# Side-chain changes in a minibinder against a putative endoribonuclease L-PSP

A surface that mixes small hydrophobic groups with charged and amide side chains poses a chemical problem: a binder must cover the former while replacing the water it strips from the latter. Such a site, formed by helices and loops of a putative endoribonuclease L-PSP from Pseudomonadota, was the target of a 73-residue minibinder.

Target sequence: MSKTIILIKDAPAPVGPYSQGVVMDGWVWTSGQVGLDPATGAMAGSDVAIQANQALRNIEAILRQGGSSLAQVVRVTVYLTNMDDFSAVNAVYANYFPNNFPARSCVEVSRLPLGALIEIDAMARSTRLPSY

Starting binder sequence: MESSKLKLSVKRVGDLLLAFAKDDDDRPDLIAVKREDDKTFEITKFNGKIYSLSKFSEEEKAEIKAAFEKFLQ

Folding the sequences together gives this model.
């Protein structure tokens, strides 16, 4: 019925009216993650590959708190400010999803928050079963 | 040129070079990037528990630089 809110230190603190992730009905949804370093609150680097790597680490931390993992992701959406970056993103992405790939959309947008080059979100199945 | 603890591999994607290192969980982790035609490269900040204790040492930064230079030769 009601959702469970994910709030952890190992992902960037929310800077607005959103949760890092939510758990409901055996599913975990993450918010869109940009390449912010959760320890400093700053972008982890200026290159899209560095930002993609950090965004995927942030997603992994959120999923773990939600009783899930990258292996249980069913859906990923990738937002880029430049579609020419897709190959570089894929090279990093493949380290996090090496097989049994999630469904994925990738789209180009005019801008992302904080001047980010990439934003990623994920939807995953939670392995945490209700105790009854 | 002796590496301390970084097991570096470099991969090319178009004009971009990506330096990866494996940590204790055996997943390659991106640690640096370089555009092939630029003189500059960017080192990622360690932010995981395995790497959160310190920044890259000067020796490790030199290893990363040397790995890119060796790959391009």
């Amino acid at each position: 019925m009601s959702k469970t809110i994910i709030l952890i230190k190992d992902a960037p603190a929310p800077v607005g009216p959103y949760s890092q992730g939510v758990v409901m009905d055996g599913w975990v949804w993450t918010s869109g993650q940009v390449g912010l370093d959760p320890a400093t609150g700053a972008m982890a680097g200026s290159d899209v590959a560095i930002q993609a790597n950090q965004a995927l680490r942030n997603i992994e931390a959120i999923l773990r708190q939600g009783g899930s993992s990258l292996a249980q992701v069913v859906r990923v959406t990738v937002y880029l400010t430049n579609m020419d970056d897709f190959s570089a993103v894929n090279a990093v992405y493949a380290n996090y999803f090496p097989n049994n790939f999630p469904a994925r959309s990738c789209v180009e947008v005019s801008r992302l928050p904080l001047g980010a080059l990439i934003e990623i979100d994920a939807m995953a199945r939670s392995t945490r079963l209700p105790s009854y | 040129m002796e590496s301390s603890k970084l097991k570096l591999s470099v991969k090319r994607v178009g004009d971009l070079l990506l330096a990866f290192a494996k940590d204790d969980d055996d997943r390659p982790d991106l640690i640096a990037v370089k555009r092939e035609d630029d003189k500059t490269f960017e080192i990622t900040k360690f932010n995981g528990k395995i790497y959160s204790l310190s920044k890259f040492s000067e020796e490790e930064k030199a290893e990363i630089k040397a790995a890119f230079e060796k790959f391009l030769q």

All structures and binding effects were model predictions, and experiments might show otherwise. Each trial was built on, and compared with, the current lead. Residues belong to the binder unless assigned to the target.

## Trial 1: D29V+T44V+K45L

Variant D29V+T44V+K45L behaved as a severely compromised binder in the prediction. D29, in strand 3, had bonded to target N53 and R57, while T44 and K45, in strand 4, had met target I50 and D37, respectively. The variant could not be placed reliably; stripping polar groups from a polar interface was a plausible cause.

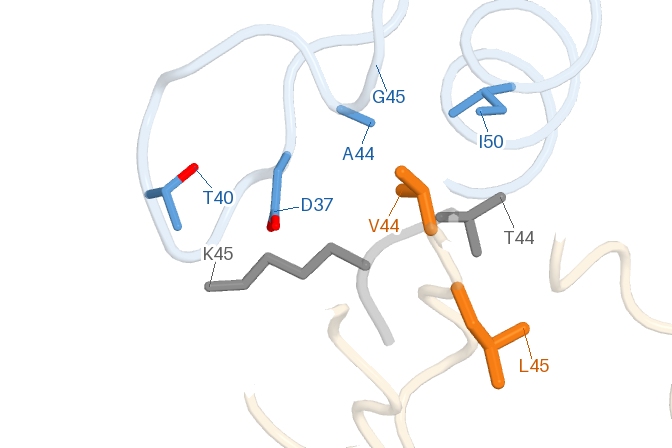
K45L and T44V near target D37, T40, A44, G45 and I50, with old side chains gray, new ones orange and target residues blue. Here and below, any dashes link polar atoms that lie close in one sampled model; some don't hold up in repeat predictions, and the text doesn't count them.

## Trial 2: E42L

The predicted binding outlook for E42L was negative. E42, in strand 4, had rested against target G45, S46 and I50, hydrogen-bonding to target S46 and the backbone of target S46 and D47. A leucine side chain cannot form those bonds, which may explain why no dependable complex emerged.

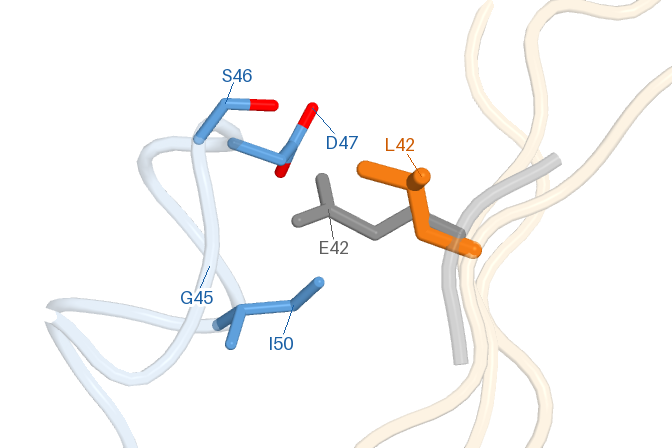
E42L beside target G45, S46, D47 and I50.

## Trial 3: F20W+R27H+E42M

With F20W+R27H+E42M made, the binder was expected to bind far worse. F20 in strand 2 and R27 in a loop had both contacted target N95, and R27 had paired with target E60. The variant's placement was uncertain, and removal of the E42 carboxylate was only one possible cause.

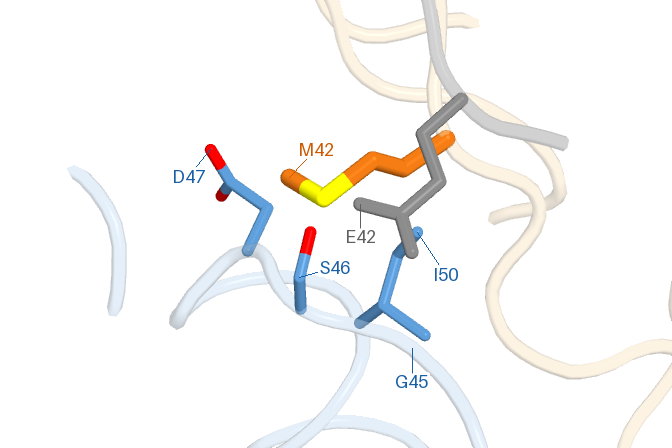
E42M, laid onto the earlier design's pose, with target G45, S46, D47 and I50.

## Trial 4: D23L+F46Y+L53V

Predicted binding with D23L+F46Y+L53V improved, and the variant became the current lead. In strand 4, F46 had lacked a steady partner, whereas Y46 lay against target Q54 and R57 and hydrogen-bonded to the latter. Positions 23 and 53 made no lasting contact, so tyrosine was the likeliest contributor, although it was not tested alone.

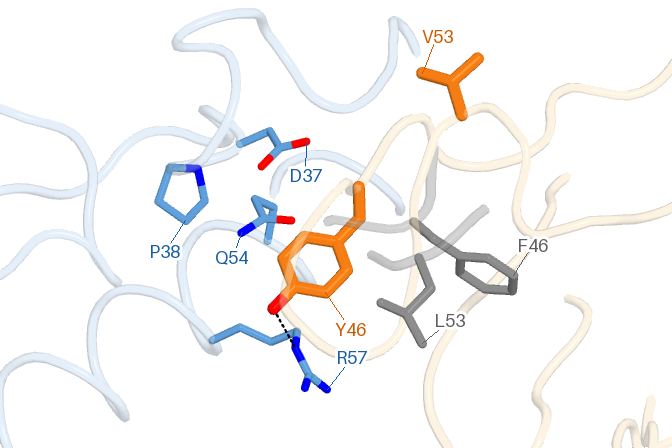
F46Y and L53V near target D37, P38, Q54 and R57, with the old binder laid onto the new pose.

## Trial 5: I43A+I50K

The computed result for I43A+I50K was tighter binding, and both changes were kept. Position 43 in strand 4 gave up a marginal contact, while loop position 50 moved from grazing target R57 to grazing target D10 and P38. Neighboring Y51 gained contact with target D10 and a backbone hydrogen bond to target Q54, suggesting an indirect benefit.

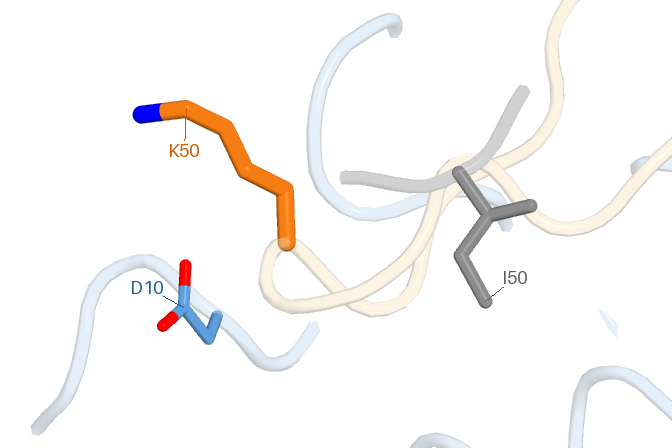
I50K near target D10, with the old binder laid onto the new pose.

## Trial 6: Y46P

Next to the current lead, the Y46P variant was predicted to bind better, and it was carried forward. Proline kept the contact with target R57, which gained hydrogen bonds from the backbones of binder N47 and S52. By restricting the backbone, proline may have positioned the following segment around that arginine.

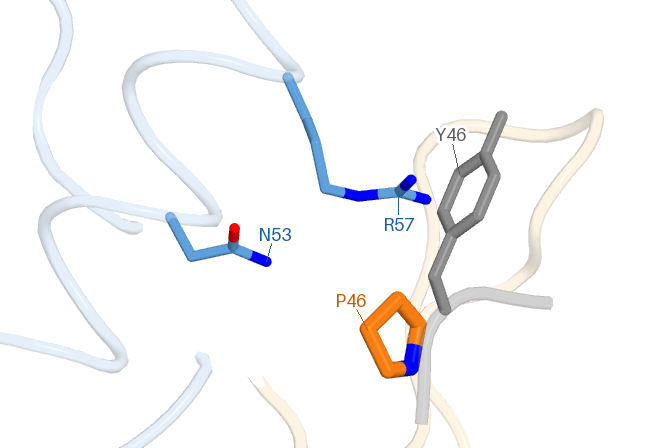
Y46P beside target N53 and R57.

## Trial 7: L16K+D29V+P46Y

Variant L16K+D29V+P46Y was modelled as a greatly weakened binder. K16, in strand 2, formed a salt bridge with target D47, but V29 lost the hydrogen bond to target Y96, and the N47 backbone released target R57. These losses probably outweighed the new ion pair.

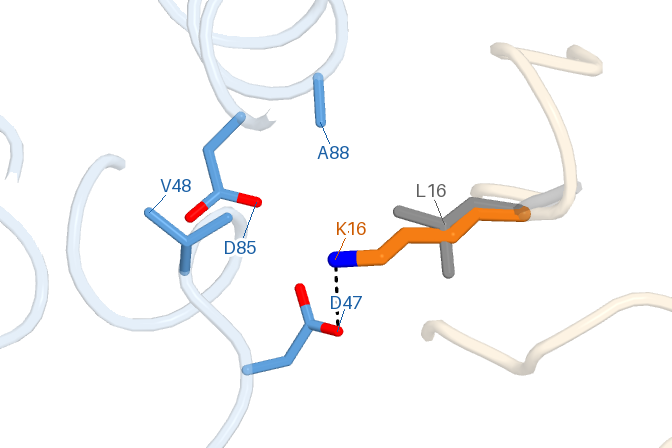
L16K near target D47, V48, D85 and A88.

## Trial 8: L30Y

For L30Y, the computed binding outlook was strongly negative. L30, in strand 3, had nestled among target A49, I50, N53 and V92; tyrosine only brushed target N53. Backbone hydrogen bonds to target R57 and N95 also disappeared, suggesting that the larger ring did not fit this mostly hydrophobic patch.

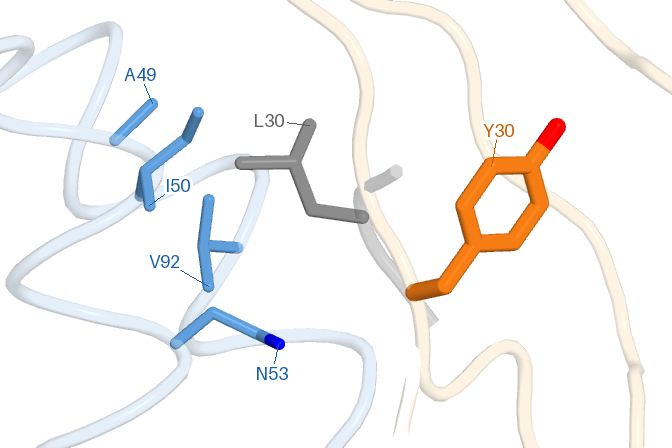
L30Y with target A49, I50, N53 and V92.

## Trial 9: L16I+D29E

Once L16I+D29E was made, the binder was predicted to bind much worse. E29 hydrogen-bonded to target N53 and Y96 and paired with target R57, while I16 had no steady partner and T44 lost its bond to the backbone of target A44. These mixed shifts did not explain so large a decline.

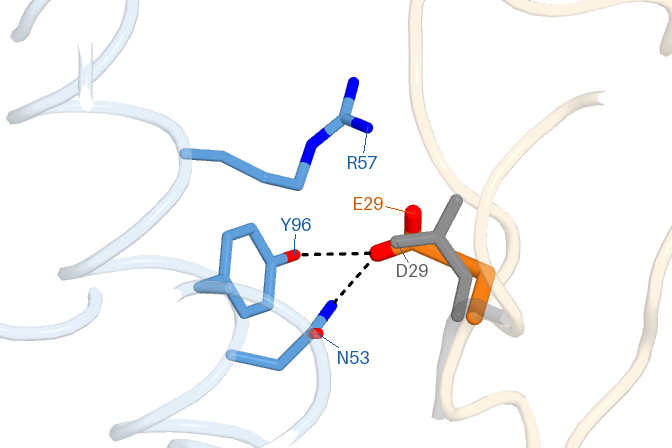
D29E with target N53, R57 and Y96.

## Trial 10: K7D+L16K+R35K

Modelled binding with K7D+L16K+R35K improved, and all three changes entered the current lead. Where leucine had only skimmed target D47 and A88, K16 formed a salt bridge with the aspartate; F20 also gained contact with target A91. Positions 7 and 35 had no persistent contacts. The ion pair, now with D29 and P46 intact, was a plausible but unisolated source of the gain.

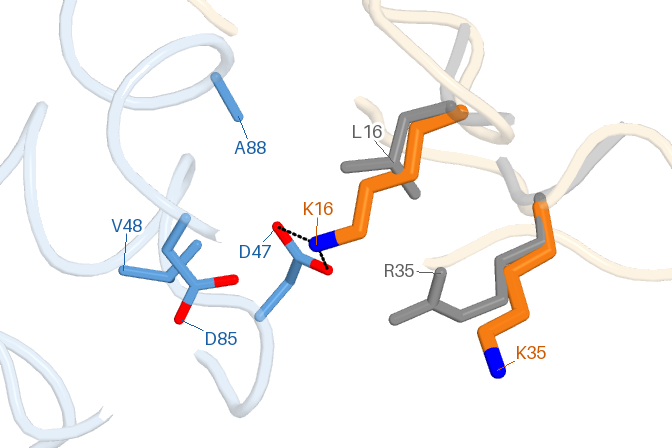
L16K and R35K with target D47, V48, D85 and A88.

## Trial 11: E42R

Computation for E42R gave far weaker binding. Arginine kept a hydrogen bond to target S46 but lost the packing and the bonds to the target backbone. That loop appeared to need an acceptor for its backbone amides, a role arginine's side chain cannot fill.

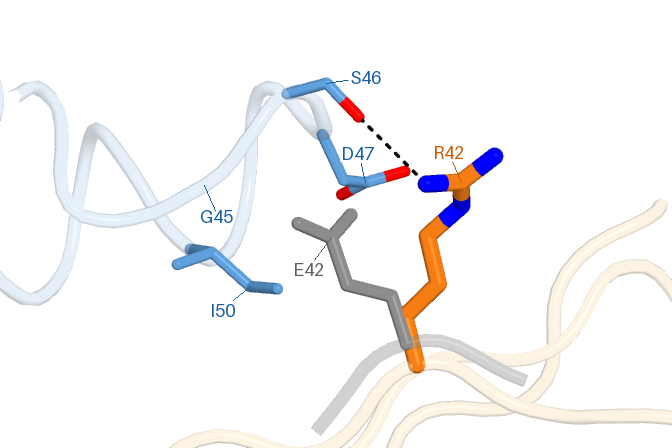
E42R beside target G45, S46, D47 and I50.

## Trial 12: E42P+P46E+G48V

Relative to the current lead, the E42P+P46E+G48V variant bound far worse in the model. The binder shifted, P42 and V48 held no steady contacts, and position 46 left target R57 for target A44 and G45. D29 and L30 lost target Y96 and V92, respectively, so the disruption extended beyond the changed positions.

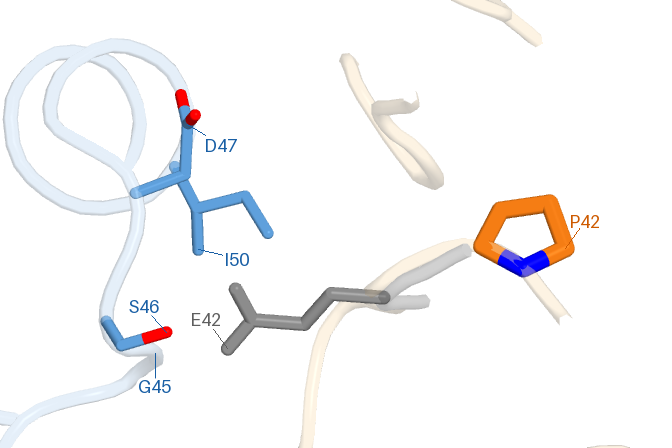
E42P with target G45, S46, D47 and I50.

## Trial 13: E42I+T44R+Y51P

Variant E42I+T44R+Y51P behaved computationally as a badly compromised binder. Y51, in strand 5, had contacted target D10, R57, E60 and A61 and hydrogen-bonded to target Q54, R57 and R64; proline scarcely reached the surface. I42 lost the glutamate's hydrogen bonds. A new salt bridge from R44 to target D37 apparently could not compensate.

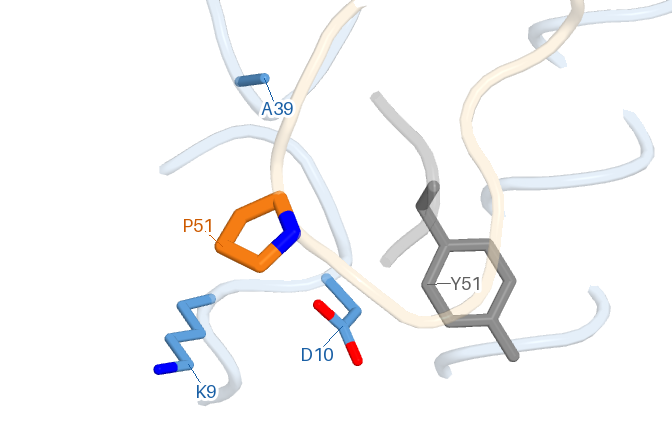
Y51P near target K9, D10 and A39, with the old binder laid onto the new pose.

## Trial 14: K11R+F20V+Y51L

The modelled binding outlook for K11R+F20V+Y51L was very poor. F20 and, faintly, K11 in strand 1 had touched target A91, while Y51 had held its broad patch. No trustworthy arrangement was obtained, so any blame on the loss of two aromatic rings remained an inference.

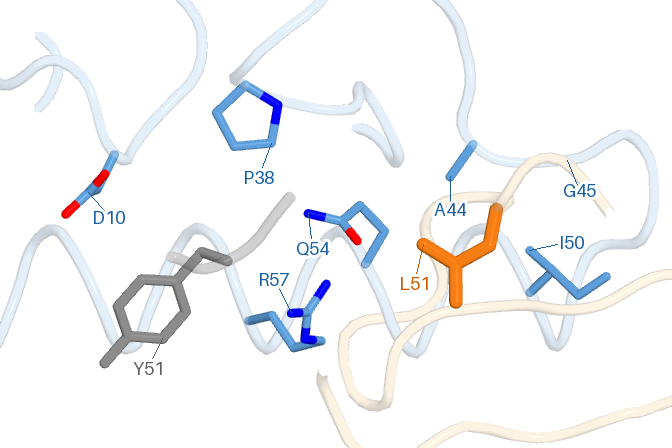
Y51L, laid onto the earlier design's pose, with target D10, P38, A44, G45, I50, Q54 and R57.

## Trial 15: G48W

With G48W in place, the binder was expected to bind much worse. The loop glycine had lain just within reach of target R57, and tryptophan found no stable partner. Although K45 gained a salt bridge with target D37, D29 lost its bonds to target N53 and Y96, and L30 lost target V92. The loop may have depended on glycine's small size or backbone freedom.

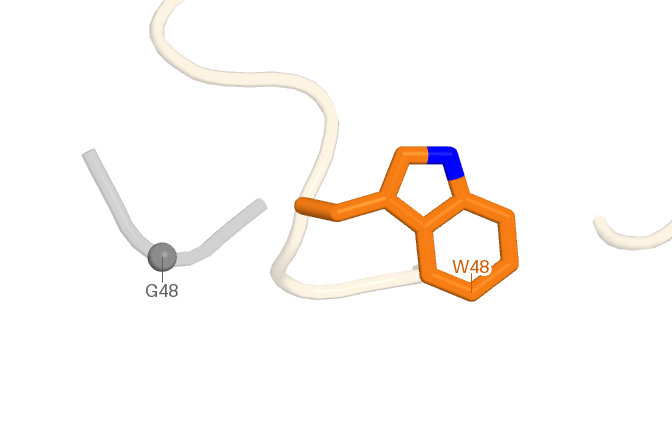
G48W, with the old binder laid onto the new pose and no target residue close enough to draw.

## Trial 16: V13A+F20Y+K49R

Predicted binding with V13A+F20Y+K49R worsened sharply. In strand 1, A13 retained target A88 but lost target S87, and loop residue R49 made no steady contact. Y20 hydrogen-bonded to the backbone of target A91 and leaned on target N95, while D29 lost its bonds to target N53 and Y96. The added hydroxyl or the smaller residue at 13 may have unsettled this region.

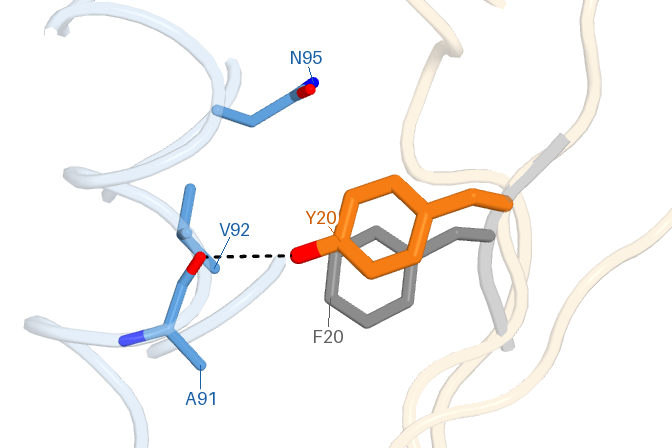
F20Y with target A91, V92 and N95.

## Trial 17: L18K+E42L+V53I

The computed result for L18K+E42L+V53I was much weaker binding. L18, in strand 2, had bordered target A49, A88 and A91, and V53, in strand 5, had rested on target D37 and A44. The complex could not be modelled with confidence. E42L had already been unfavorable alone, and a charge beside those alanines may have added to the cost.

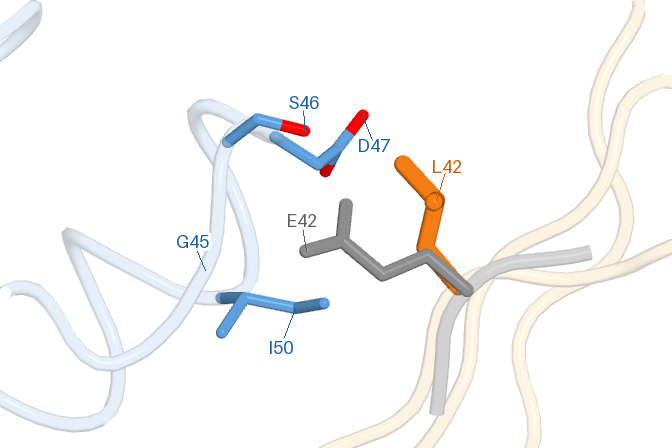
E42L near target G45, S46, D47 and I50.

## The final design and the target's preferences

The best design came from trial 10 and differed from the start by K7D+L16K+D23L+R35K+I43A+F46P+I50K+L53V. It was predicted to bind far better than the starting binder, with a confidently modelled interface.

Final binder sequence: MESSKLDLSVKRVGDKLLAFAKLDDDRPDLIAVKKEDDKTFEATKPNGKKYSVSKFSEEEKAEIKAAFEKFLQ

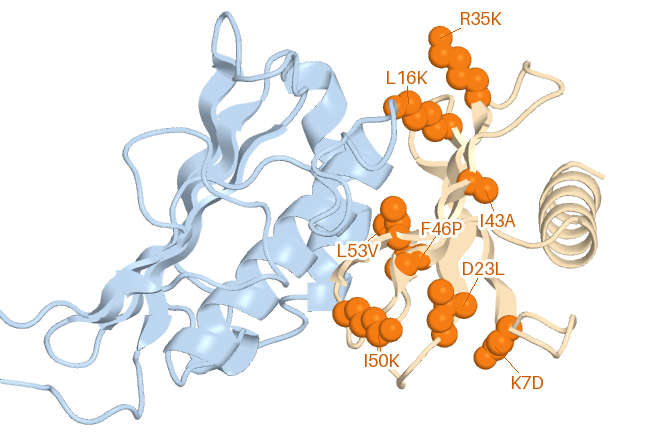
The final complex, with the target pale blue, the binder pale orange and side chains that differ from the start as orange spheres.

The predictions favored a compact aliphatic center, with L30 and V33 against target I50, flanked by well-matched polar groups. These were glutamate at 42 for the target S46–D47 backbone, aspartate at 29 for target N53 and Y96, and the basic K16 and R27 opposite target D47 and E60, respectively. Around target R57 they favored proline at 46, glycine at 48 and tyrosine at 51, with binder backbone groups supplying hydrogen bonds. Nonpolar V13 and F20 covered target S87, A88 and A91.

Single changes supported the preferences at 30, 42, 46 and 48; the others rested on contacts and combined changes. The predictions argued against bulky aromatics at 30 or 48, and against every variant that replaced E42, D29 or Y51. They also gave no support to trading established hydrogen bonds for an additional salt bridge.